# Shaping a minibinder for a copper-binding protein

Our target was a copper-binding protein from Erythrobacteraceae: MTARSWLLAAAAAALPVSAAAHHGWISYDETQPVTLTGHLTSVEWSNPHATATMVWQGRQWDVILAPVSRMTARGLALQDINNRQTITITGYVRRDGTPEMRLERVRVGDRVVELR

And our starting point was this 81-residue minibinder: QSYIERGDFDYDEVEPFLEEIKKEYPEADRRAIRRAKRLNERIEARGGIRALPESNPEVRELRRLMRRLVRKRPERFAEYL

Computed backbone of the complex, before any changes:
Amino acid sequence: MTARSWLLAAAAAALPVSAAAHHGWISYDETQPVTLTGHLTSVEWSNPHATATMVWQGRQWDVILAPVSRMTARGLALQDINNRQTITITGYVRRDGTPEMRLERVRVGDRVVELR
Amino acid sequence: QSYIERGDFDYDEVEPFLEEIKKEYPEADRRAIRRAKRLNERIEARGGIRALPESNPEVRELRRLMRRLVRKRPERFAEYL
């Protein structure tokens, strides 16, 4: 997305708005899935999708999960991820190099929950 | 290829964008935006669009509403297409 984004260019708004740009899956490199084992921190359990952070390769990464109602309906609860539990996550990273990963799958113990 | 046309979109991620541009739509279409939100809430409570069959009536209606909204302002959905 142009950092000047079309919402800004519609501006009249002239602001350099980083509308935390609402990215569909096309913004992620789906040709290279990444699977990591570790824990999440700073879990935000809210709509439009839950978010968290993780340290990976010496950097802090933003981790994008799914809508709360979807995750709940599929059997992932906040309590599975918000207390430094070791979990396995699979997802894709931003094409543009932003340290942000969007998850398609979480494994908690023996349970695998699809998020996509 | 459009994520919307493939059905591979995440409605909750599009919703803030729809709220941002909704004033560009006539009132009837703004009602369609509100209806789409309610349908998505019911769909997500059942595991989301990818957990339901494509023949599900609420899934079909949500897709029809989204196609209607995209057709009215196709240039506004370029990053989702």

Let's get to know the site. On the target, it combined a histidine-rich loop patch, made of H22, H23, G24, P48 and H49, with the positively charged R70, R74, R102 and R116. The target's W25, I26 and P67 offered nonpolar surface. Every structure and outcome here was a model's prediction, and none was tested at the bench.

At the start, binder E13 and E44 formed salt bridges with target R102 and R70, respectively, while binder D12, P16 and Y80 gathered around target H22. Each step applied swaps to the best binder so far, which I'll call the working design.

## 1. V14A+R50E

So here's the deal with V14A+R50E: it was predicted to bind far worse. Binder V14, in helix 2, had no steady target contact, while loop residue R50 lay against target R116 despite their like charges. Glutamate might seem a natural partner there, yet the variant had no reliable binding pose. Shrinking the valine could have loosened the binder's own packing, so we can't blame either swap alone.

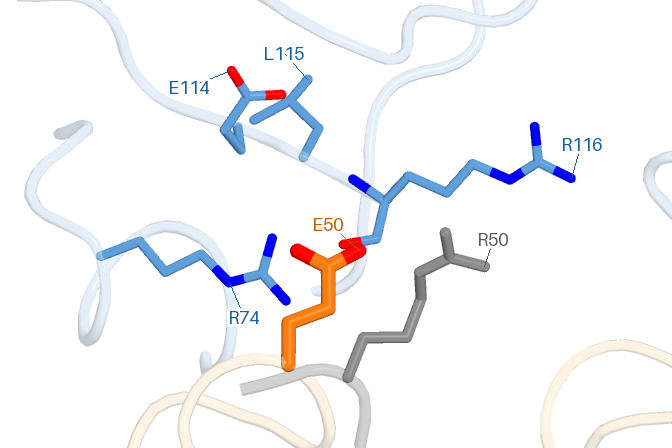
R50E is overlaid on the earlier pose near target R74 and R116, with the old side chain gray, the new one orange and target residues blue. Dashes in these pictures mark polar contacts in a single prediction; the text follows the consensus of the predictions, so the two can differ.

## 2. D10E+E79M

The binder with D10E+E79M fell far short of the working design in predicted binding. Its loop residue D10 had only grazed target W25, R70 and R102, and its E79, in helix 5, had no lasting partner on the target. The variant couldn't be placed with confidence, which such faint contacts don't explain.

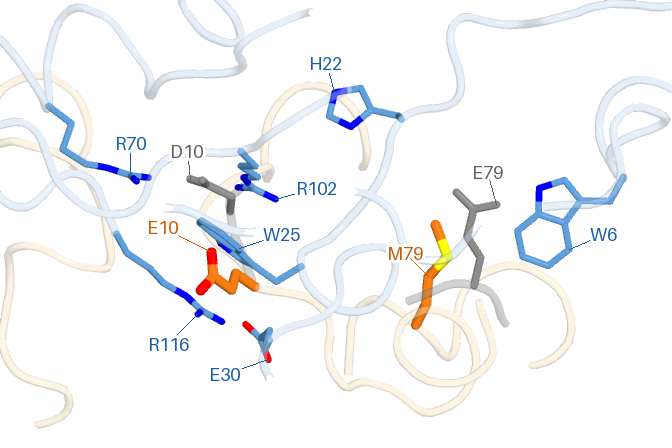
D10E+E79M is overlaid on the earlier pose, with target W25, R70 and R102.

## 3. G47Y

Once G47Y was introduced, the modelled interaction weakened sharply. The backbone of binder G47 had hydrogen-bonded to target R74, and with tyrosine no convincing complex emerged. Glycine permits turns that other residues find difficult, so a bulky ring may have distorted this loop or crowded the target.

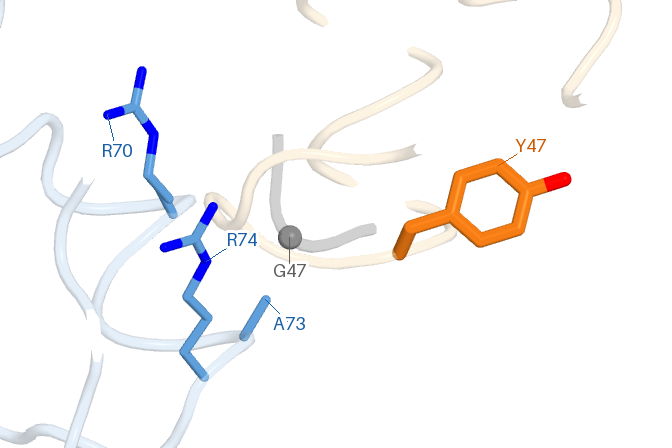
G47Y is overlaid on the earlier pose beside target R70, A73 and R74.

## 4. F77Y+E79P

Against the target, F77Y+E79P was predicted to perform better, and it became the working design. Neither position, both in the binder's helix 5, made steady target contact before or after, and binder D12 actually lost its packing against target P67. The contacts don't account for the gain; perhaps the swaps helped shape the binder's tail.

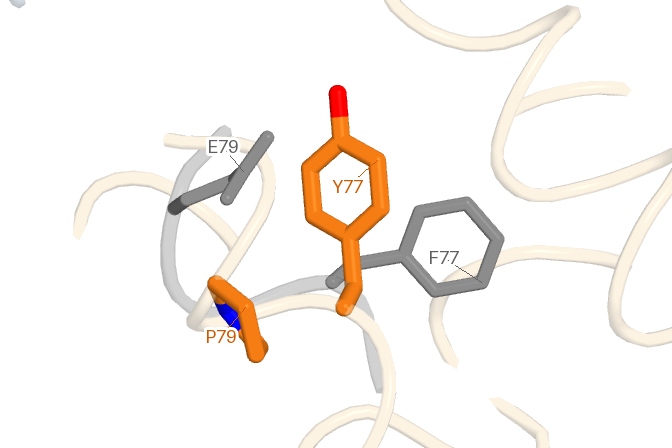
F77Y+E79P is shown with the old binder laid onto the new pose and no target residue close enough to draw.

## 5. E13D

For E13D, the model expected binding to rise, and the swap was carried forward. In the binder's acidic loop, E13 had touched target G24, hydrogen-bonded to the backbone of W25 and paired with R102. Aspartate kept just the salt bridge. But the pose shifted, and binder D12 traded target R102 for R116 while gaining packing and a hydrogen bond with W25. The shorter acid may have let the whole loop sit more comfortably.

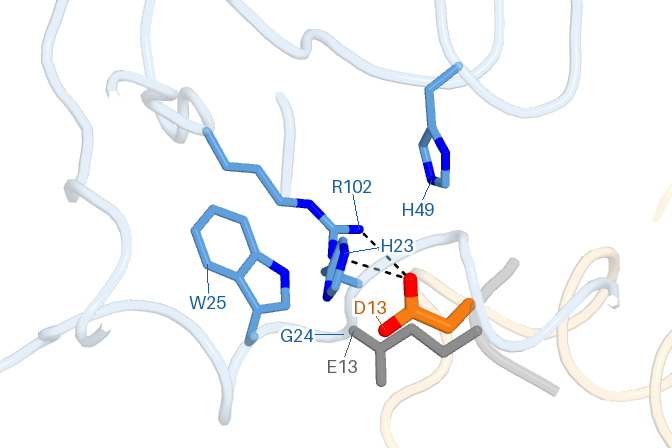
E13D appears with target G24, W25 and R102.

## 6. Q1M+E44S

Here's the story with Q1M+E44S: predicted binding was far worse. Binder Q1 had no regular target contact, but E44, in helix 3, rested against target P67 and R70, holding R70 by both a salt bridge and a backbone hydrogen bond. Serine is short and uncharged, which plausibly explains why no dependable pose remained.

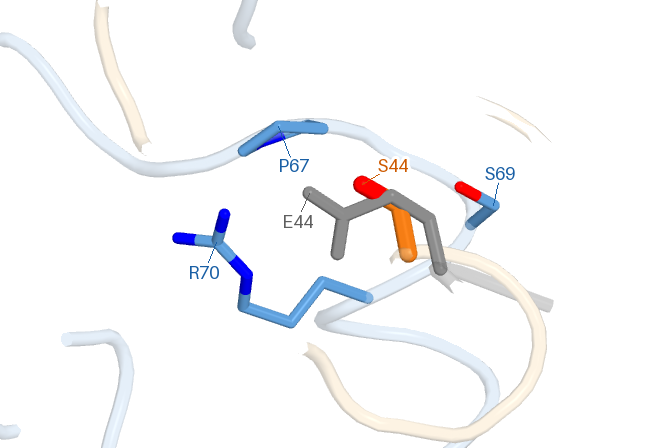
E44S appears with target P67, S69 and R70.

## 7. E20K+E44H

The binder with E20K+E44H badly underperformed the working design in the prediction. Histidine offered no negative charge to replace the one binder E44 had presented to target R70, and the binder's placement became uncertain. Binder E20, in helix 2, had no stable target contact, though reversing its charge may also have hurt near so many arginines.

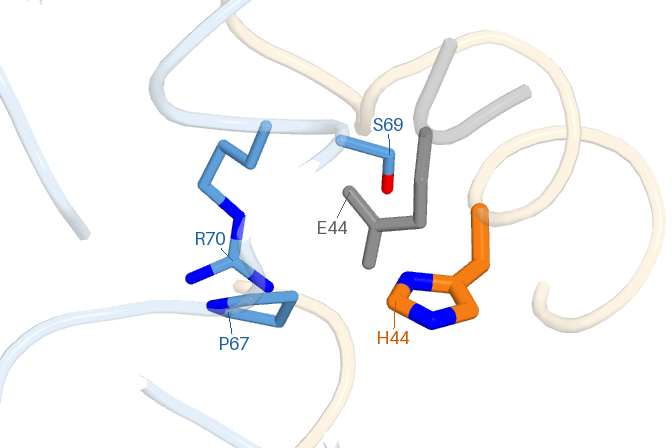
E44H is shown beside target P67, S69 and R70.

## 8. P16F+G47Q

Once P16F+G47Q went in, the computed interaction weakened greatly. Binder P16, in helix 2, had nestled against target H22 and P48, while binder G47 bonded to target R74. The variant had no trustworthy pose. Phenylalanine may have been too large, but step 3 suggests that losing the glycine could have been enough.

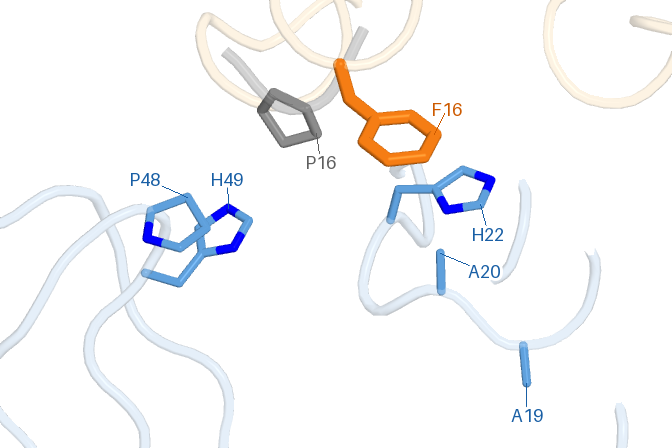
P16F is shown near target H22, P48 and H49.

## 9. D10Y+E44Q

Against the target, D10Y+E44Q was predicted to do far worse than the working design. By now, binder D10 lay against target W25 and formed a salt bridge with R116, while binder E44 held target R70. Both acids became neutral, and no clear docking survived. Glutamine is about glutamate's size, which points toward charge, although the paired swaps leave that unproven.

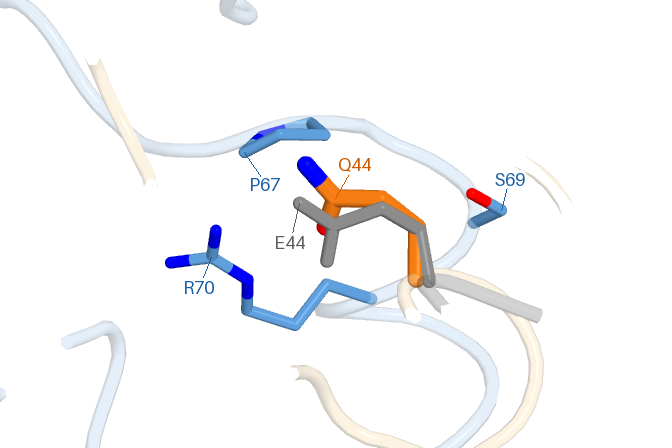
E44Q is overlaid on the earlier pose beside target P67, S69 and R70.

## 10. A36M+N40Y

For A36M+N40Y, the model expected binding to fall steeply. Neither of these residues in the binder's helix 3 had consistently touched the target, yet the complex became poorly defined. Lost contacts can't explain that. Possibly the larger side chains disturbed the helix that carried E44.

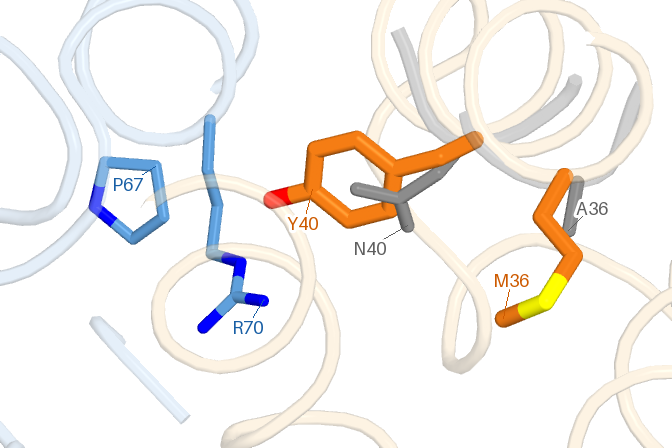
A36M+N40Y appears with target P67 and R70.

## 11. A45G+R50A

So here's the deal with A45G+R50A: modelled binding was much poorer. Binder A45 had brushed target S69 and A73, and binder R50 had leaned on target R116. No secure pose was found afterward. Glycine may have frayed helix 3, or removing the arginine may have cost useful packing, since arginines can stack despite their charges.

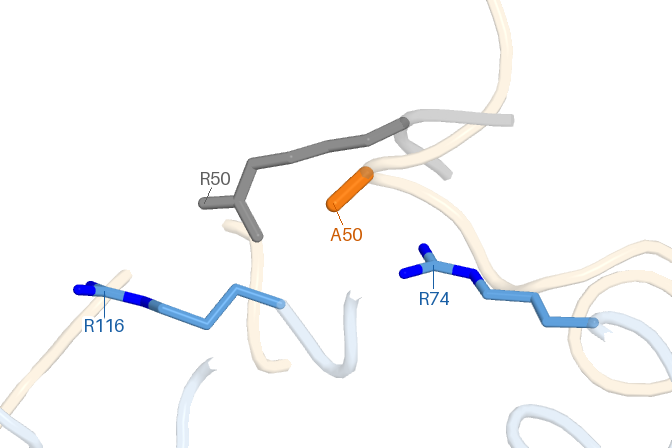
R50A is overlaid on the earlier pose near target R74 and R116.

## 12. E15K+E44D

The binder with E15K+E44D was predicted to trail the working design by a wide margin. Its E15, in helix 2, had touched target P48, its E44 had paired with target R70, and the variant couldn't be docked reliably. Aspartate kept the charge but may have lacked the reach. Equally, the new lysine may have been unwelcome at this positive site.

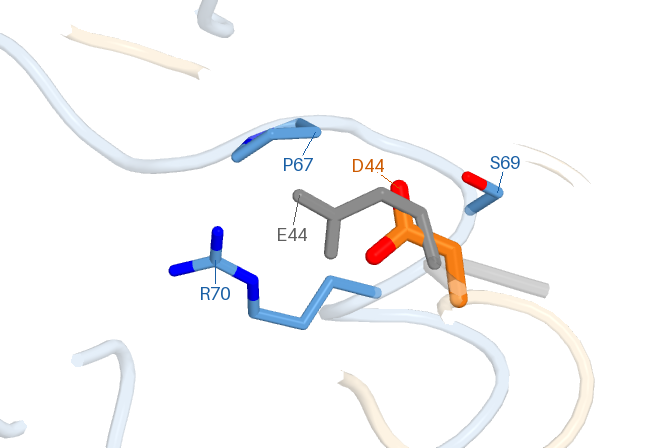
E44D is overlaid on the earlier pose with target P67, S69 and R70.

## 13. E44P

Once E44P was introduced, the predicted interaction weakened drastically. Here binder position 44 changed alone, and that sufficed to leave the pose unresolved. Proline removed the acid that met target R70, but it can also bend a helix, so both charge and backbone shape may have mattered.

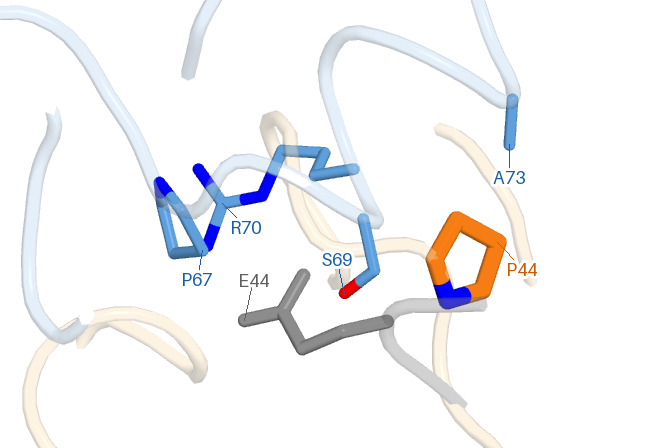
E44P is overlaid on the earlier pose near target P67, R70 and A73.

## 14. Y11W+A51P

Against the target, Y11W+A51P performed far worse than the working design in the model. Binder loop residues Y11 and A51 had only skimmed target R70 and R74, respectively, which hardly explains why no credible pose remained. A larger ring or a stiffer backbone might have displaced their neighbors at the interface.

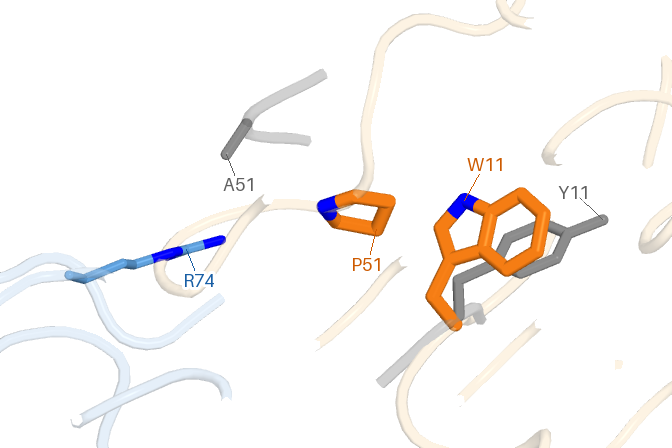
Y11W+A51P is overlaid on the earlier pose with target R74.

## 15. E24I+E44S

For E24I+E44S, the model expected a large drop in binding. Binder E24, in helix 2, had no persistent target contact, while serine again removed the charge facing target R70. As in step 6, the binder found no definite position. Seeing this with two different companion swaps makes E44S the likelier cause.

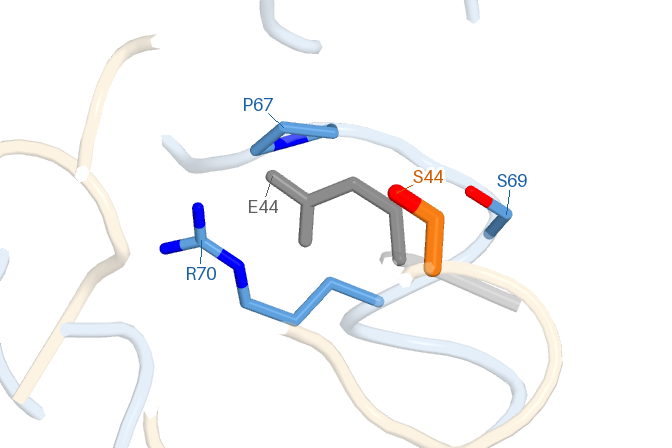
E44S is overlaid on the earlier pose beside target P67, S69 and R70.

## 16. D12E

Here's how D12E went: it was predicted to bind worse. Binder D12 had formed salt bridges with target R70 and R116, touched and hydrogen-bonded to W25, and made a backbone hydrogen bond to H49. Glutamate kept W25 and R116, even adding packing on the latter, but lost the H49 bond and exchanged the R70 salt bridge for a backbone hydrogen bond. Binder E15 also came away from target P48. The shorter acid apparently fitted better between the arginines.

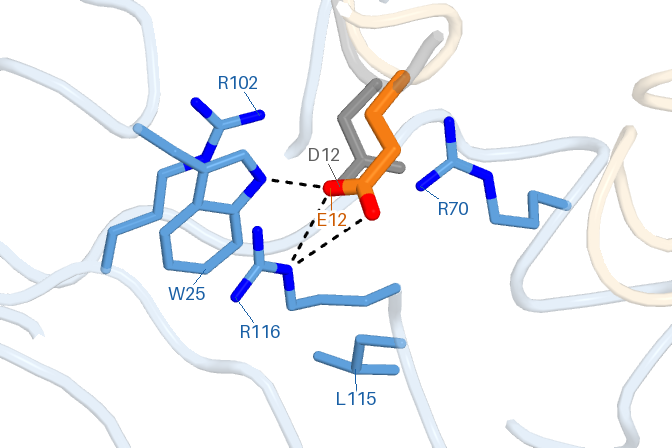
D12E appears among target W25, R70, R102 and R116.

## 17. D13Y+R76S

The binder with D13Y+R76S was predicted to outbind the working design, and took its place. Binder D13 had paired with target R102. Tyrosine instead settled against target H22, H23, P48 and H49, hydrogen-bonding to H49 and the backbone of H23. The pose shifted, and binder D10 and D12 took over target R102, with D12 leaving target W25 and R116 and regaining P67.

A ring tipped with a hydroxyl suits a histidine patch, so tyrosine probably drove the gain. Binder position 76, in helix 5, had no steady target contact either way, but removing its positive charge may have contributed.

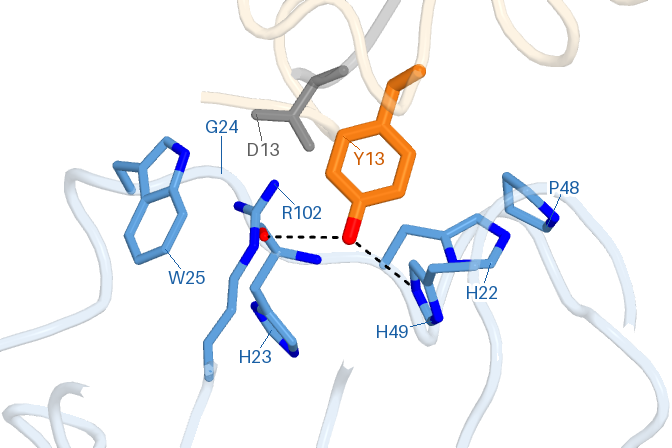
D13Y appears with target H22, H23, P48, H49 and R102.

## 18. D12K+R50E

Once D12K+R50E went in, the modelled interaction weakened severely. Binder D12 had rested on target P67 and bridged R70 and R102, both of which would likely repel lysine. No well-defined complex remained. However, R50E again replaced the binder's partner for target R116, as in step 1, so either swap could have been responsible.

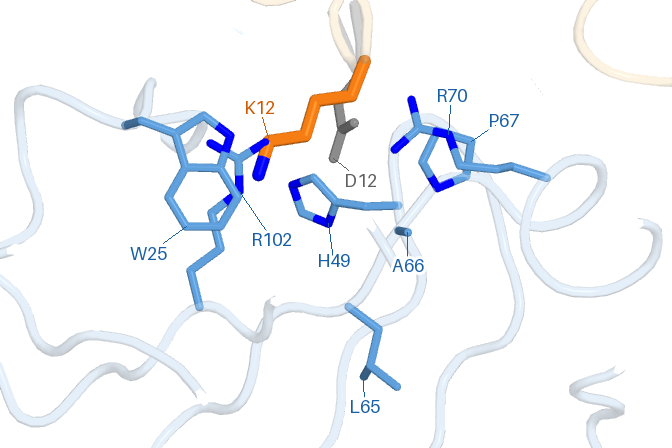
D12K is overlaid on the earlier pose near target P67, R70 and R102.

## What this target wants from a binder

The best design overall came from step 17: QSYIERGDFDYDYVEPFLEEIKKEYPEADRRAIRRAKRLNERIEARGGIRALPESNPEVRELRRLMRRLVRKRPESYAPYL

Relative to the start, it carried E13Y+R76S+F77Y+E79P. Its predicted binding was far better, and its interface was modelled with confidence.

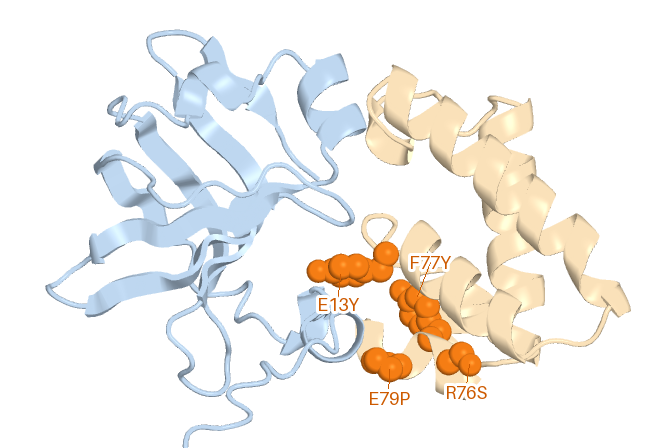
The whole final complex shows the target in pale blue and the binder in pale orange, with side chains that differ from the start as orange spheres.

So what should we take home? The predictions favored well-placed acids facing the target's arginines: binder D10 at R102, a short aspartate at binder position 12 between R70 and R102, and a glutamate at binder position 44 against R70. With neighboring acids covering target R102, they favored tyrosine at binder position 13 against the histidine patch. Binder P16 added packing on target P48, binder Y80 touched target H22, and the backbones of binder Y80 and L81 bonded to target G24.

The predictions also favored keeping binder G47, whose backbone met target R74, and possibly binder R50, although that was never changed alone. They argued against neutralizing or reversing the acids at binder positions 10, 12 and 44, lengthening D12, putting bulk in place of G47, or disturbing the helix that carried E44.